# Shaping a nanobody against an ArsR-type helix-turn-helix domain

The surface our binder covers is a largely helical patch, rich in leucines and charged side chains, together with an adjoining loop and the C-terminal tail. It belongs to a bacterial HTH arsR-type domain-containing protein. The structures here are modeled, so read every binding effect as a prediction, not a measurement.

Target sequence: MRPFKHLPLSEFVLERLFYALSDPVRLEIVRLLAELGEASCGELDGGRAKSTMSHHFRVLRDAGLVQTQTIGTTHMNSLRREDLSNRFPGLLETILSQRE

Starting nanobody: QVQLQESGGGLVQPGGSLRLSCAASGFTDPPKTMGWFRQAPGKEREFVAASLTKHSRTNYADSVKGRFTISTDNAKNTVYLQMNSLNSGDTAVYYCAASEGLHYWAEREEEYDYWGQGTQVTVSS

Computed backbone of the complex, before any changes:
């Protein structure tokens, strides 16, 4: 099992973040992680297939929105809130305060 | 076998209150999302309220905000709907629903795996 590679802060770009959030499933994952703090993929899958969820988390990690840590046999996901705040002050909070 | 059993419905005058209960049984793991929907005669079933059972997040339809409160008792696997300031527009069959997944808004019927049989609430002068 390869360790998760997380995007360096210097490589955060706005259009990649917007691409990652342009999907309703990924937006829901981000909202849930903001509410819960951290969660496993299984807690967040909403009944979707593992391969579909793995893709969504990869897109979120590649945009710098999510970090994944292995704790025992479980992959725990959380938002990179401090990094996002440093790179894009106030942006994530503004996005999460909107109701669609 | 999974079962959701609603109770607490009945006849009430305008301005009155009712408390609905929904007892969940037969789940291997407790449901992560619980919700209430309602269906008035001749209308489609509509969202009322939802709660993430182990978290403080709740969501309400605009038509019931400030009047209805959803709450949970995780020890009893029971969800409640406190309905205050009832009016004739609240007359409906109220359904409890449960999902094994987390849903942020939890407003869509498709997000729920299990449904109760419903309890009648009638608001009449």
């Amino acid at each position: 099992m390869r360790p998760f590679k997380h995007l360096p802060l210097s490589e955060f770009v706005l259009e990649r973040l917007f691409y990652a959030l342009s999907d309703p499933v990924r937006l829901e994952i981000v909202r849930l992680l903001a509410e819960l703090g951290e969660a496993s993929c299984g807690e967040l899958d909403g009944g979707r297939a593992k391969s579909t969820m793995s893709h969504h988390f990869r897109v979120l990690r590649d945009a710098g929105l999510v970090q994944t840590q292995t704790i025992g046999t479980t992959h725990m996901n959380s938002l990179r809130r401090e990094d996002l705040s440093n790179r894009f002050p106030g942006l994530l909070e503004t996005i999460l305060s909107q109701r669609e | 076998q999974v079962q959701l059993q609603e109770s607490g419905g009945g006849l009430v005058q305008p301005g009155g209150s009712l408390r609905l209960s929904c007892a969940a049984s037969g789940f291997t793991d407790p449901p992560k999302t619980m919700g209430w929907f309602r269906q008035a005669p001749g209308k489609e079933r509509e969202f009322v309220a939802a709660s993430l059972t182990k978290h403080s997040r709740t969501n309400y339809a605009d038509s019931v905000k400030g009047r209805f409160t959803i709450s949970t008792d995780n020890a009893k696997n029971t969800v409640y709907l406190q309905m205050n300031s009832l009016n004739s527009g609240d007359t409906a069959v109220y359904y409890c629903a449960a999902s094994e997944g987390l849903h942020y808004w939890a407003e869509r019927e498709e997000e729920y795996d299990y449904w109760g049989q419903g309890t009648q609430v009638t608001v009449s002068s």

Numbering runs sequentially along each chain, not by an antibody scheme. Mutations are always in the binder, and each trial modifies the current lead, initially the starting nanobody.

## Trial 1: N to R at position 59, H to F at position 103

Our calculations indicate that this pair disfavors complex formation. In CDR2, R59 trades a faint contact with target R99 for a salt bridge to target E35. In CDR3, F103 leaves target G46 and only grazes target E28 and L32. Binder H55 gains a hydrogen bond to target E43, so the contacts do not readily explain the decline.

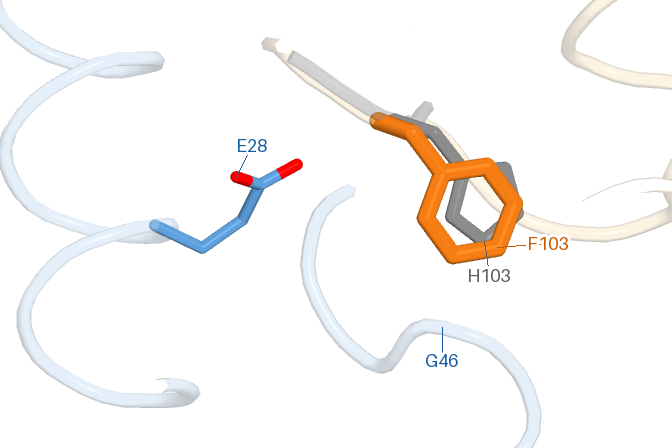
H to F at position 103 near target E28 and G46, with the old side chain gray, the new one orange and target residues blue. Each close-up shows one of several predicted models, with close polar atoms joined by dashes; the text counts only contacts that most of the models share.

## Trial 2: R to K at position 57, L to I at position 102, H to F at position 103

Predicted engagement is comparable to the current lead's, which we keep. Binder K57 preserves the positive charge against target E35, and F103 stays at target G46. Binder I102 keeps leucine's contact with target L32 but loses target E43. Such conservative chemistry may explain the tolerance.

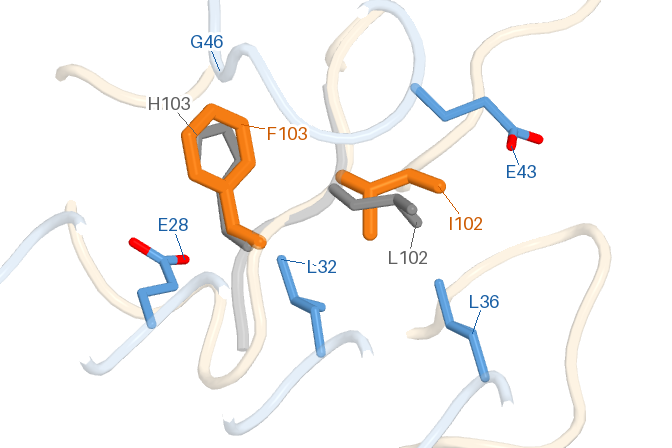
L to I at position 102 and H to F at position 103, with target L32, E43 and G46.

## Trial 3: N to E at position 59, H to K at position 103, W to E at position 105

This combination is likely a major setback. The model cannot place the binder reliably, leaving new contacts unknown. Binder W105 lay against target R31 and R99, and glutamate, despite its complementary charge, may be unable to replace that broad ring.

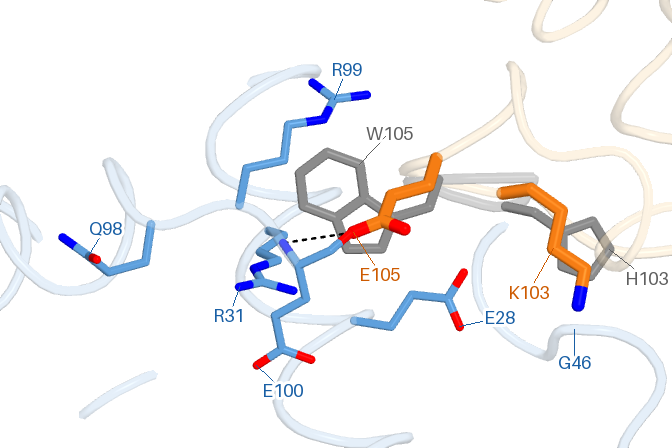
W to E at position 105 and H to K at position 103, with target R31, G46 and R99.

## Trial 4: R to S at position 57, H to D at position 103, W to Y at position 105

Predicted affinity falls steeply, and no dependable complex emerges. Position 105 stays aromatic, but serine shortens the side chain that met target E35, and aspartate may bring negative charge near target E28.

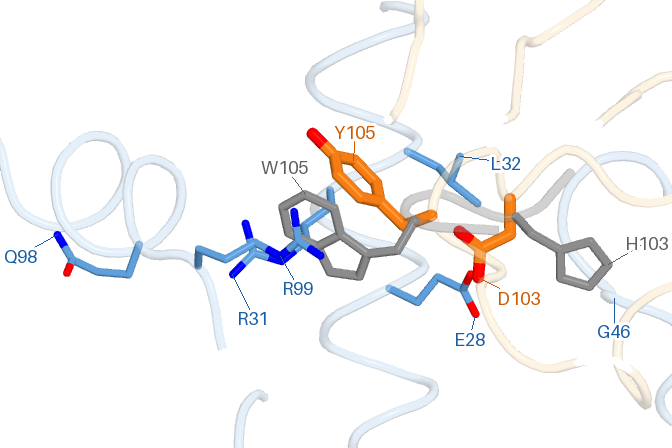
W to Y at position 105 and H to D at position 103, overlaid on the earlier pose beside target R31, G46 and R99.

## Trial 5: N to W at position 59, Y to W at position 104, W to E at position 105

These mutations severely compromise predicted affinity, leaving the orientation uncertain. Binder Y104 rested against target R31 and L32, with a backbone hydrogen bond to target E28. Tryptophan may fit there poorly, but the neighboring ring at 105 is also gone.

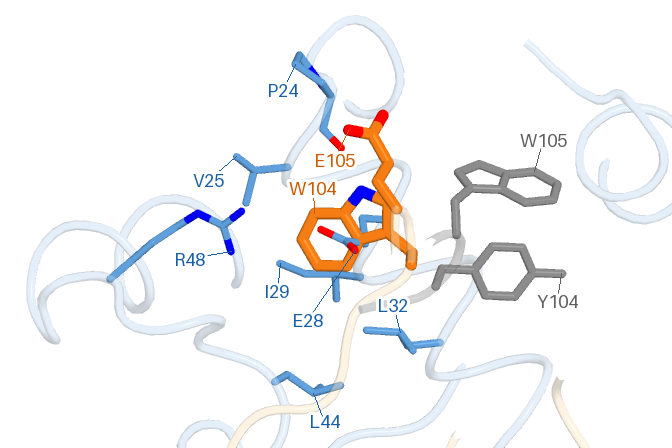
Y to W at position 104 and W to E at position 105, overlaid on the earlier pose near target E28 and L32.

## Trial 6: H to T at position 103, W to Y at position 105, E to N at position 111

The calculations indicate that this set disfavors binding. Binder T103 leaves target G46 to hydrogen-bond with target E28, while Y105 hydrogen-bonds to target R31 and E100. Binder N111 removes a negative charge near target E28, and R57 forms a salt bridge with target E35. Losing the salt bridge between binder E107 and target R99 may outweigh these gains.

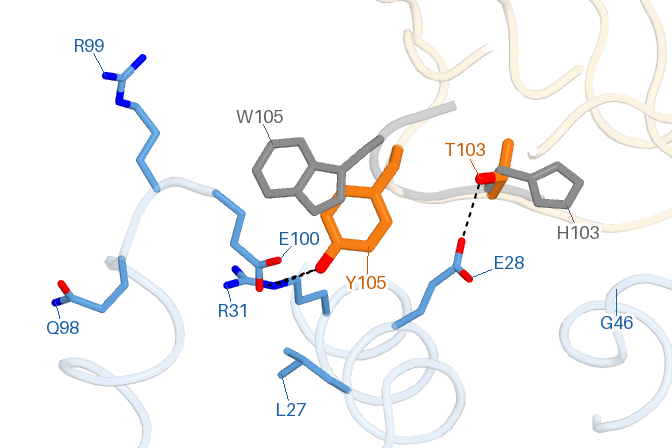
W to Y at position 105 and H to T at position 103, with target E28, R31 and E100.

## Trial 7: Y to L at position 104, E to P at position 111

Modeled engagement is sharply reduced, with no trustworthy placement. Leucine lacks the flat ring that covered target R31 and L32, and proline may distort CDR3.

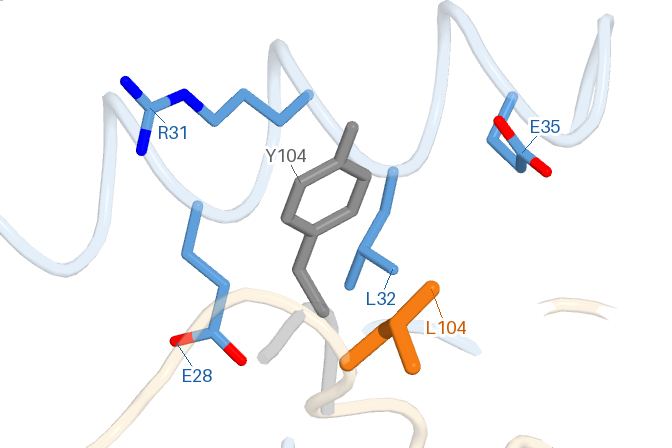
Y to L at position 104, with target E28, R31 and L32.

## Trial 8: H to M at position 103, Y to D at position 104, W to Y at position 105

This trio is probably a large step backward, and its binding geometry is unresolved. Aspartate at 104 would put a small, charged group beside hydrophobic target L32 and acidic target E28, plausibly a double mismatch.

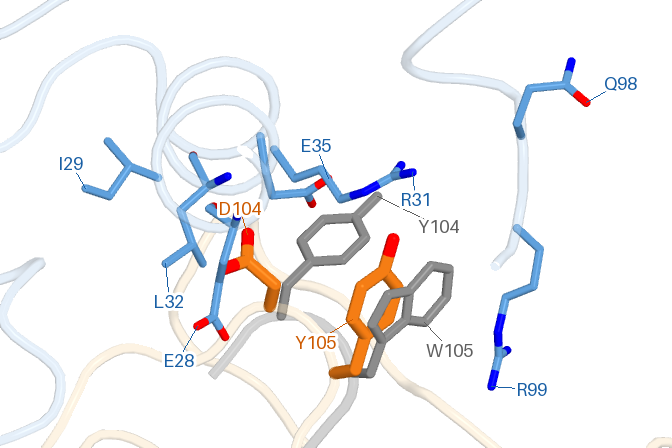
Y to D at position 104 and W to Y at position 105, overlaid on the earlier pose near target E28, R31 and L32.

## Trial 9: L to P at position 102, E to Y at position 107

Expected affinity drops far below the current lead's, without a credible docked structure. Proline restricts the backbone where leucine touched target L32 and E43. Tyrosine cannot reproduce the salt bridge to target R99. Either could be responsible.

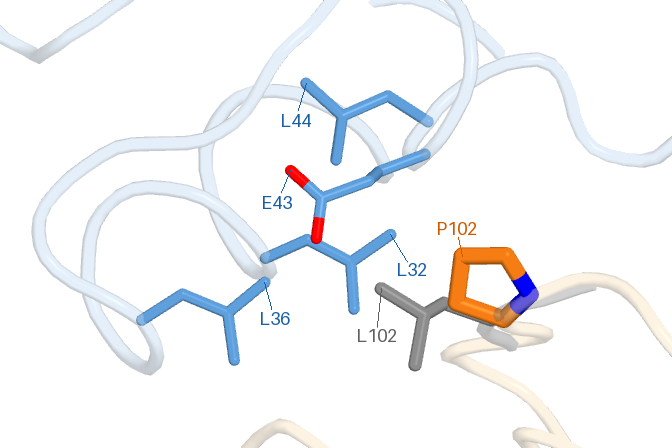
L to P at position 102, overlaid on the earlier pose beside target L32 and E43.

## Trial 10: R to G at position 57, Y to F at position 104

The pair greatly weakens predicted binding, and the complex is poorly defined. Phenylalanine removes only a hydroxyl, whereas glycine removes the whole side chain that met target E35. We therefore cannot conclude that the hydroxyl is essential.

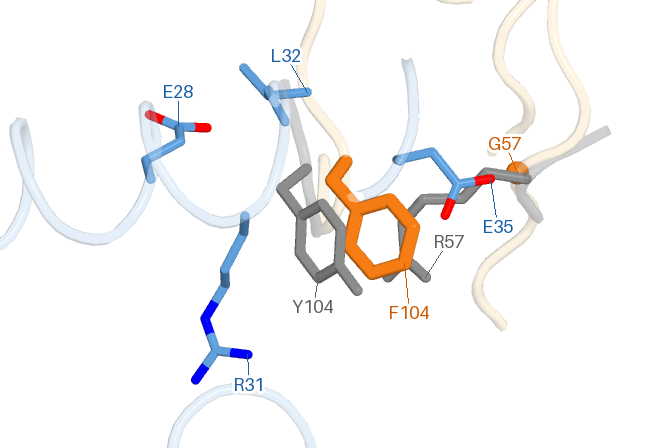
Y to F at position 104 and R to G at position 57, overlaid on the earlier pose near target L32 and E35.

## Trial 11: L to H at position 102, Y to H at position 104

Our calculations strongly disfavor this complex and find no reliable arrangement. Both original side chains touched target L32, and polar histidines may cover that leucine less well.

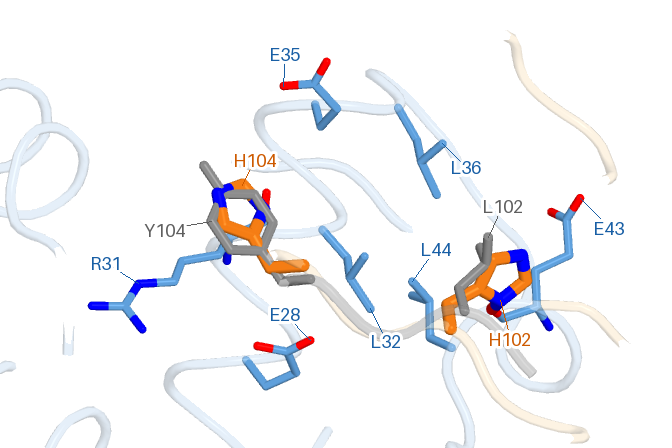
Y to H at position 104 and L to H at position 102, around target L32.

## Trial 12: H to G at position 55, G to S at position 101

Predicted engagement improves, making this the current lead. Where glycine made no lasting contact, binder S101 touches target G46 and hydrogen-bonds to the backbone of target G47.

Position 55 gives up most of its contact with target L36, but its neighbors engage. Binder K54 meets that leucine and forms a salt bridge with target E43, while the S56 backbone hydrogen-bonds to target E35. Glycine may let CDR2 settle closer, although neither mutation is tested alone.

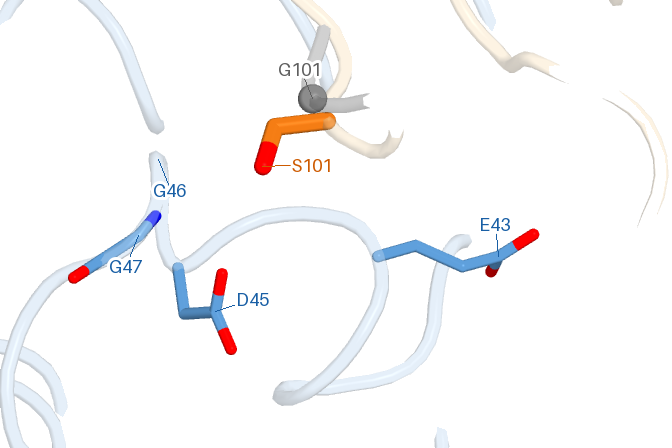
G to S at position 101, with target G46 and G47.

## Trial 13: K to Y at position 32, G to W at position 55

This pair is likely a serious loss. In CDR1, Y32 still touches target E43 but lacks lysine's complementary charge. Binder W55 reaches target L36, yet K54 loses that contact, and S56 and R57 lose their backbone hydrogen bonds to target E35. The bulky ring may displace CDR2.

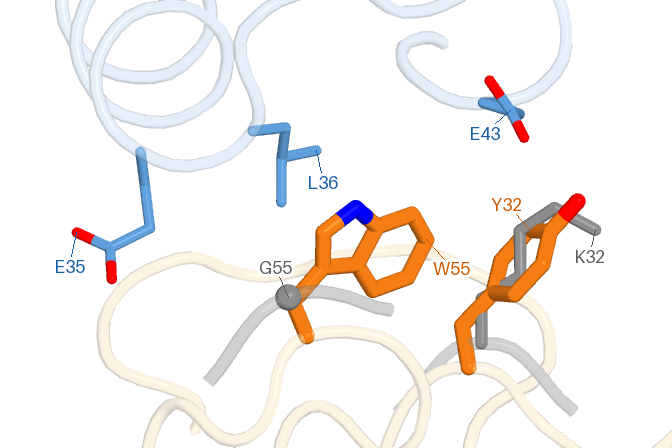
G to W at position 55 and K to Y at position 32, with target E35, L36 and E43.

## Trial 14: L to N at position 52, R to E at position 57, Y to R at position 104

Computed affinity plunges, and the binder's position is indeterminate. Binder E57 would face the like-charged target E35, and R104 the like-charged target R31. Asparagine also adds polarity where leucine brushed target L32 and L36.

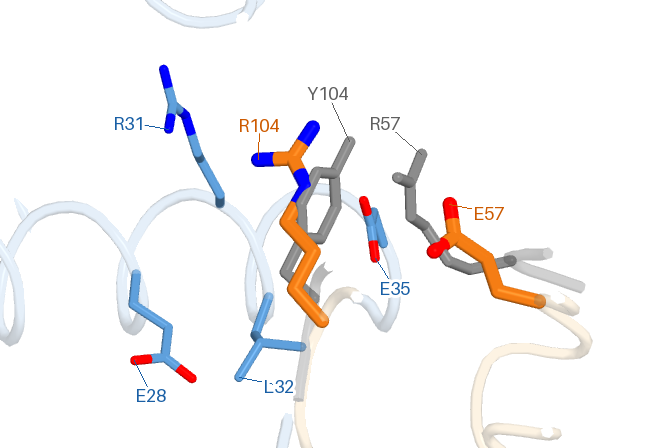
Y to R at position 104 and R to E at position 57, with target R31 and E35.

## Trial 15: K to Y at position 32, Y to V at position 104

These mutations badly compromise expected affinity and yield no convincing complex. Valine is probably too short to span target E28, R31 and L32, and the positive charge beside target E43 is again missing.

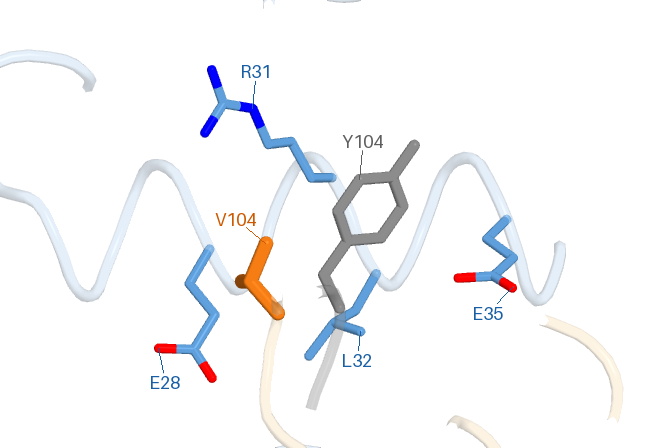
Y to V at position 104, with target E28, R31 and L32.

## Trial 16: S to R at position 56, E to P at position 107

The calculations weigh heavily against binding, with no clear docking mode. Binder S56 met target E35 through its backbone, which arginine could in principle still do. Proline removes the salt bridge partner of target R99 and may bend CDR3.

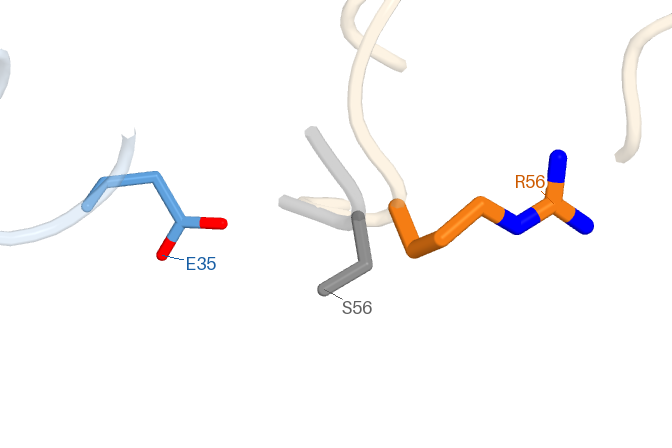
S to R at position 56, overlaid on the earlier pose beside target E35.

## Trial 17: L to Y at position 102, W to Y at position 105

Modeled engagement increases, and this becomes the current lead. Binder Y102 keeps target L32 and E43, extends to target L36, and forms a backbone-to-backbone hydrogen bond with E43. Its ring may cover the leucines more fully.

Binder Y105 shifts from target R99 to target E100, hydrogen-bonding to its backbone. Binder S101 switches its hydrogen bonding to target D45 and the G46 backbone, while K54 loses its salt bridge. Tyrosine at 105 also appears in three poorer variants, so its value may depend on context.

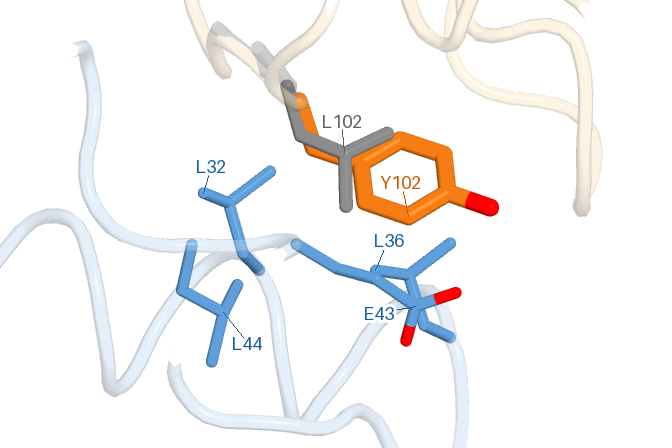
L to Y at position 102, with target L32, L36 and E43.

## Trial 18: S to D at position 56, R to Y at position 57, E to K at position 100

This set is likely an improvement and is carried forward. Binder Y57 lies against target E35, though positions 56 and 57 both lose their hydrogen bonds to it. Neither D56 nor K100 contacts the target consistently. Elsewhere, binder L52 gains contact with target L36, Y104 with target E35, and Y105 with target R99. Closer packing may compensate, but the contacts cannot assign credit.

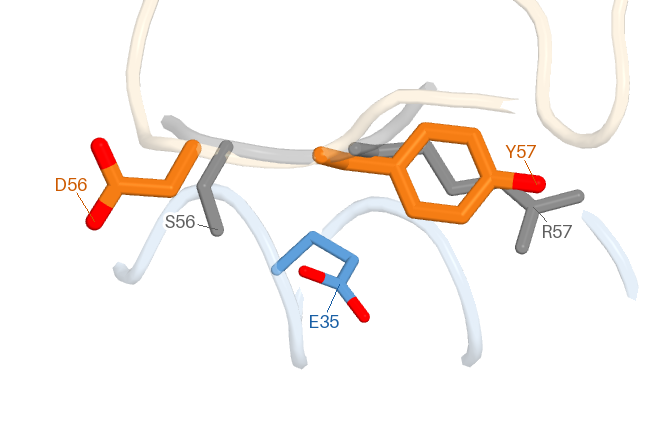
R to Y at position 57 and S to D at position 56, beside target E35.

## The resulting design

The best design combines the mutations of trials 12, 17 and 18. It is predicted to bind far better than the start, with a confidently modeled interface.

Final nanobody: QVQLQESGGGLVQPGGSLRLSCAASGFTDPPKTMGWFRQAPGKEREFVAASLTKGDYTNYADSVKGRFTISTDNAKNTVYLQMNSLNSGDTAVYYCAASKSYHYYAEREEEYDYWGQGTQVTVSS

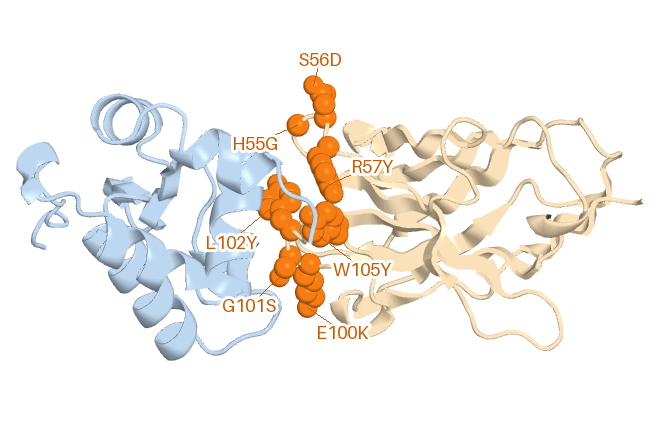
The whole complex, with the target pale blue, the binder pale orange and side chains that differ from the start as orange spheres.

## What this target wants

The predictions favor hydrophobic and aromatic cover over target L32 and L36, supplied by binder L52, Y102 and Y104. Every replacement of Y104 fares far worse, though always alongside other mutations.

Around that center, they favor a substantial side chain at binder position 57 against target E35, a small hydrogen-bonding residue at 101 beside target D45 and G46, and an aromatic at 105 along the target's tail. Binder K32 sits by target E43, K54 meets target L36 and the E38 backbone, and E107 pairs with target R99. Glycine at 55 appears to leave CDR2 useful room.

The predictions discourage bulk at 55, glutamate at 57 or 105, and proline at the CDR3 positions tried, with the caveat that none is tested alone. Tidying up charges is not sufficient either: both modeled complexes that relieve the proximity of binder E111 to target E28 fare worse, and the best design retains it.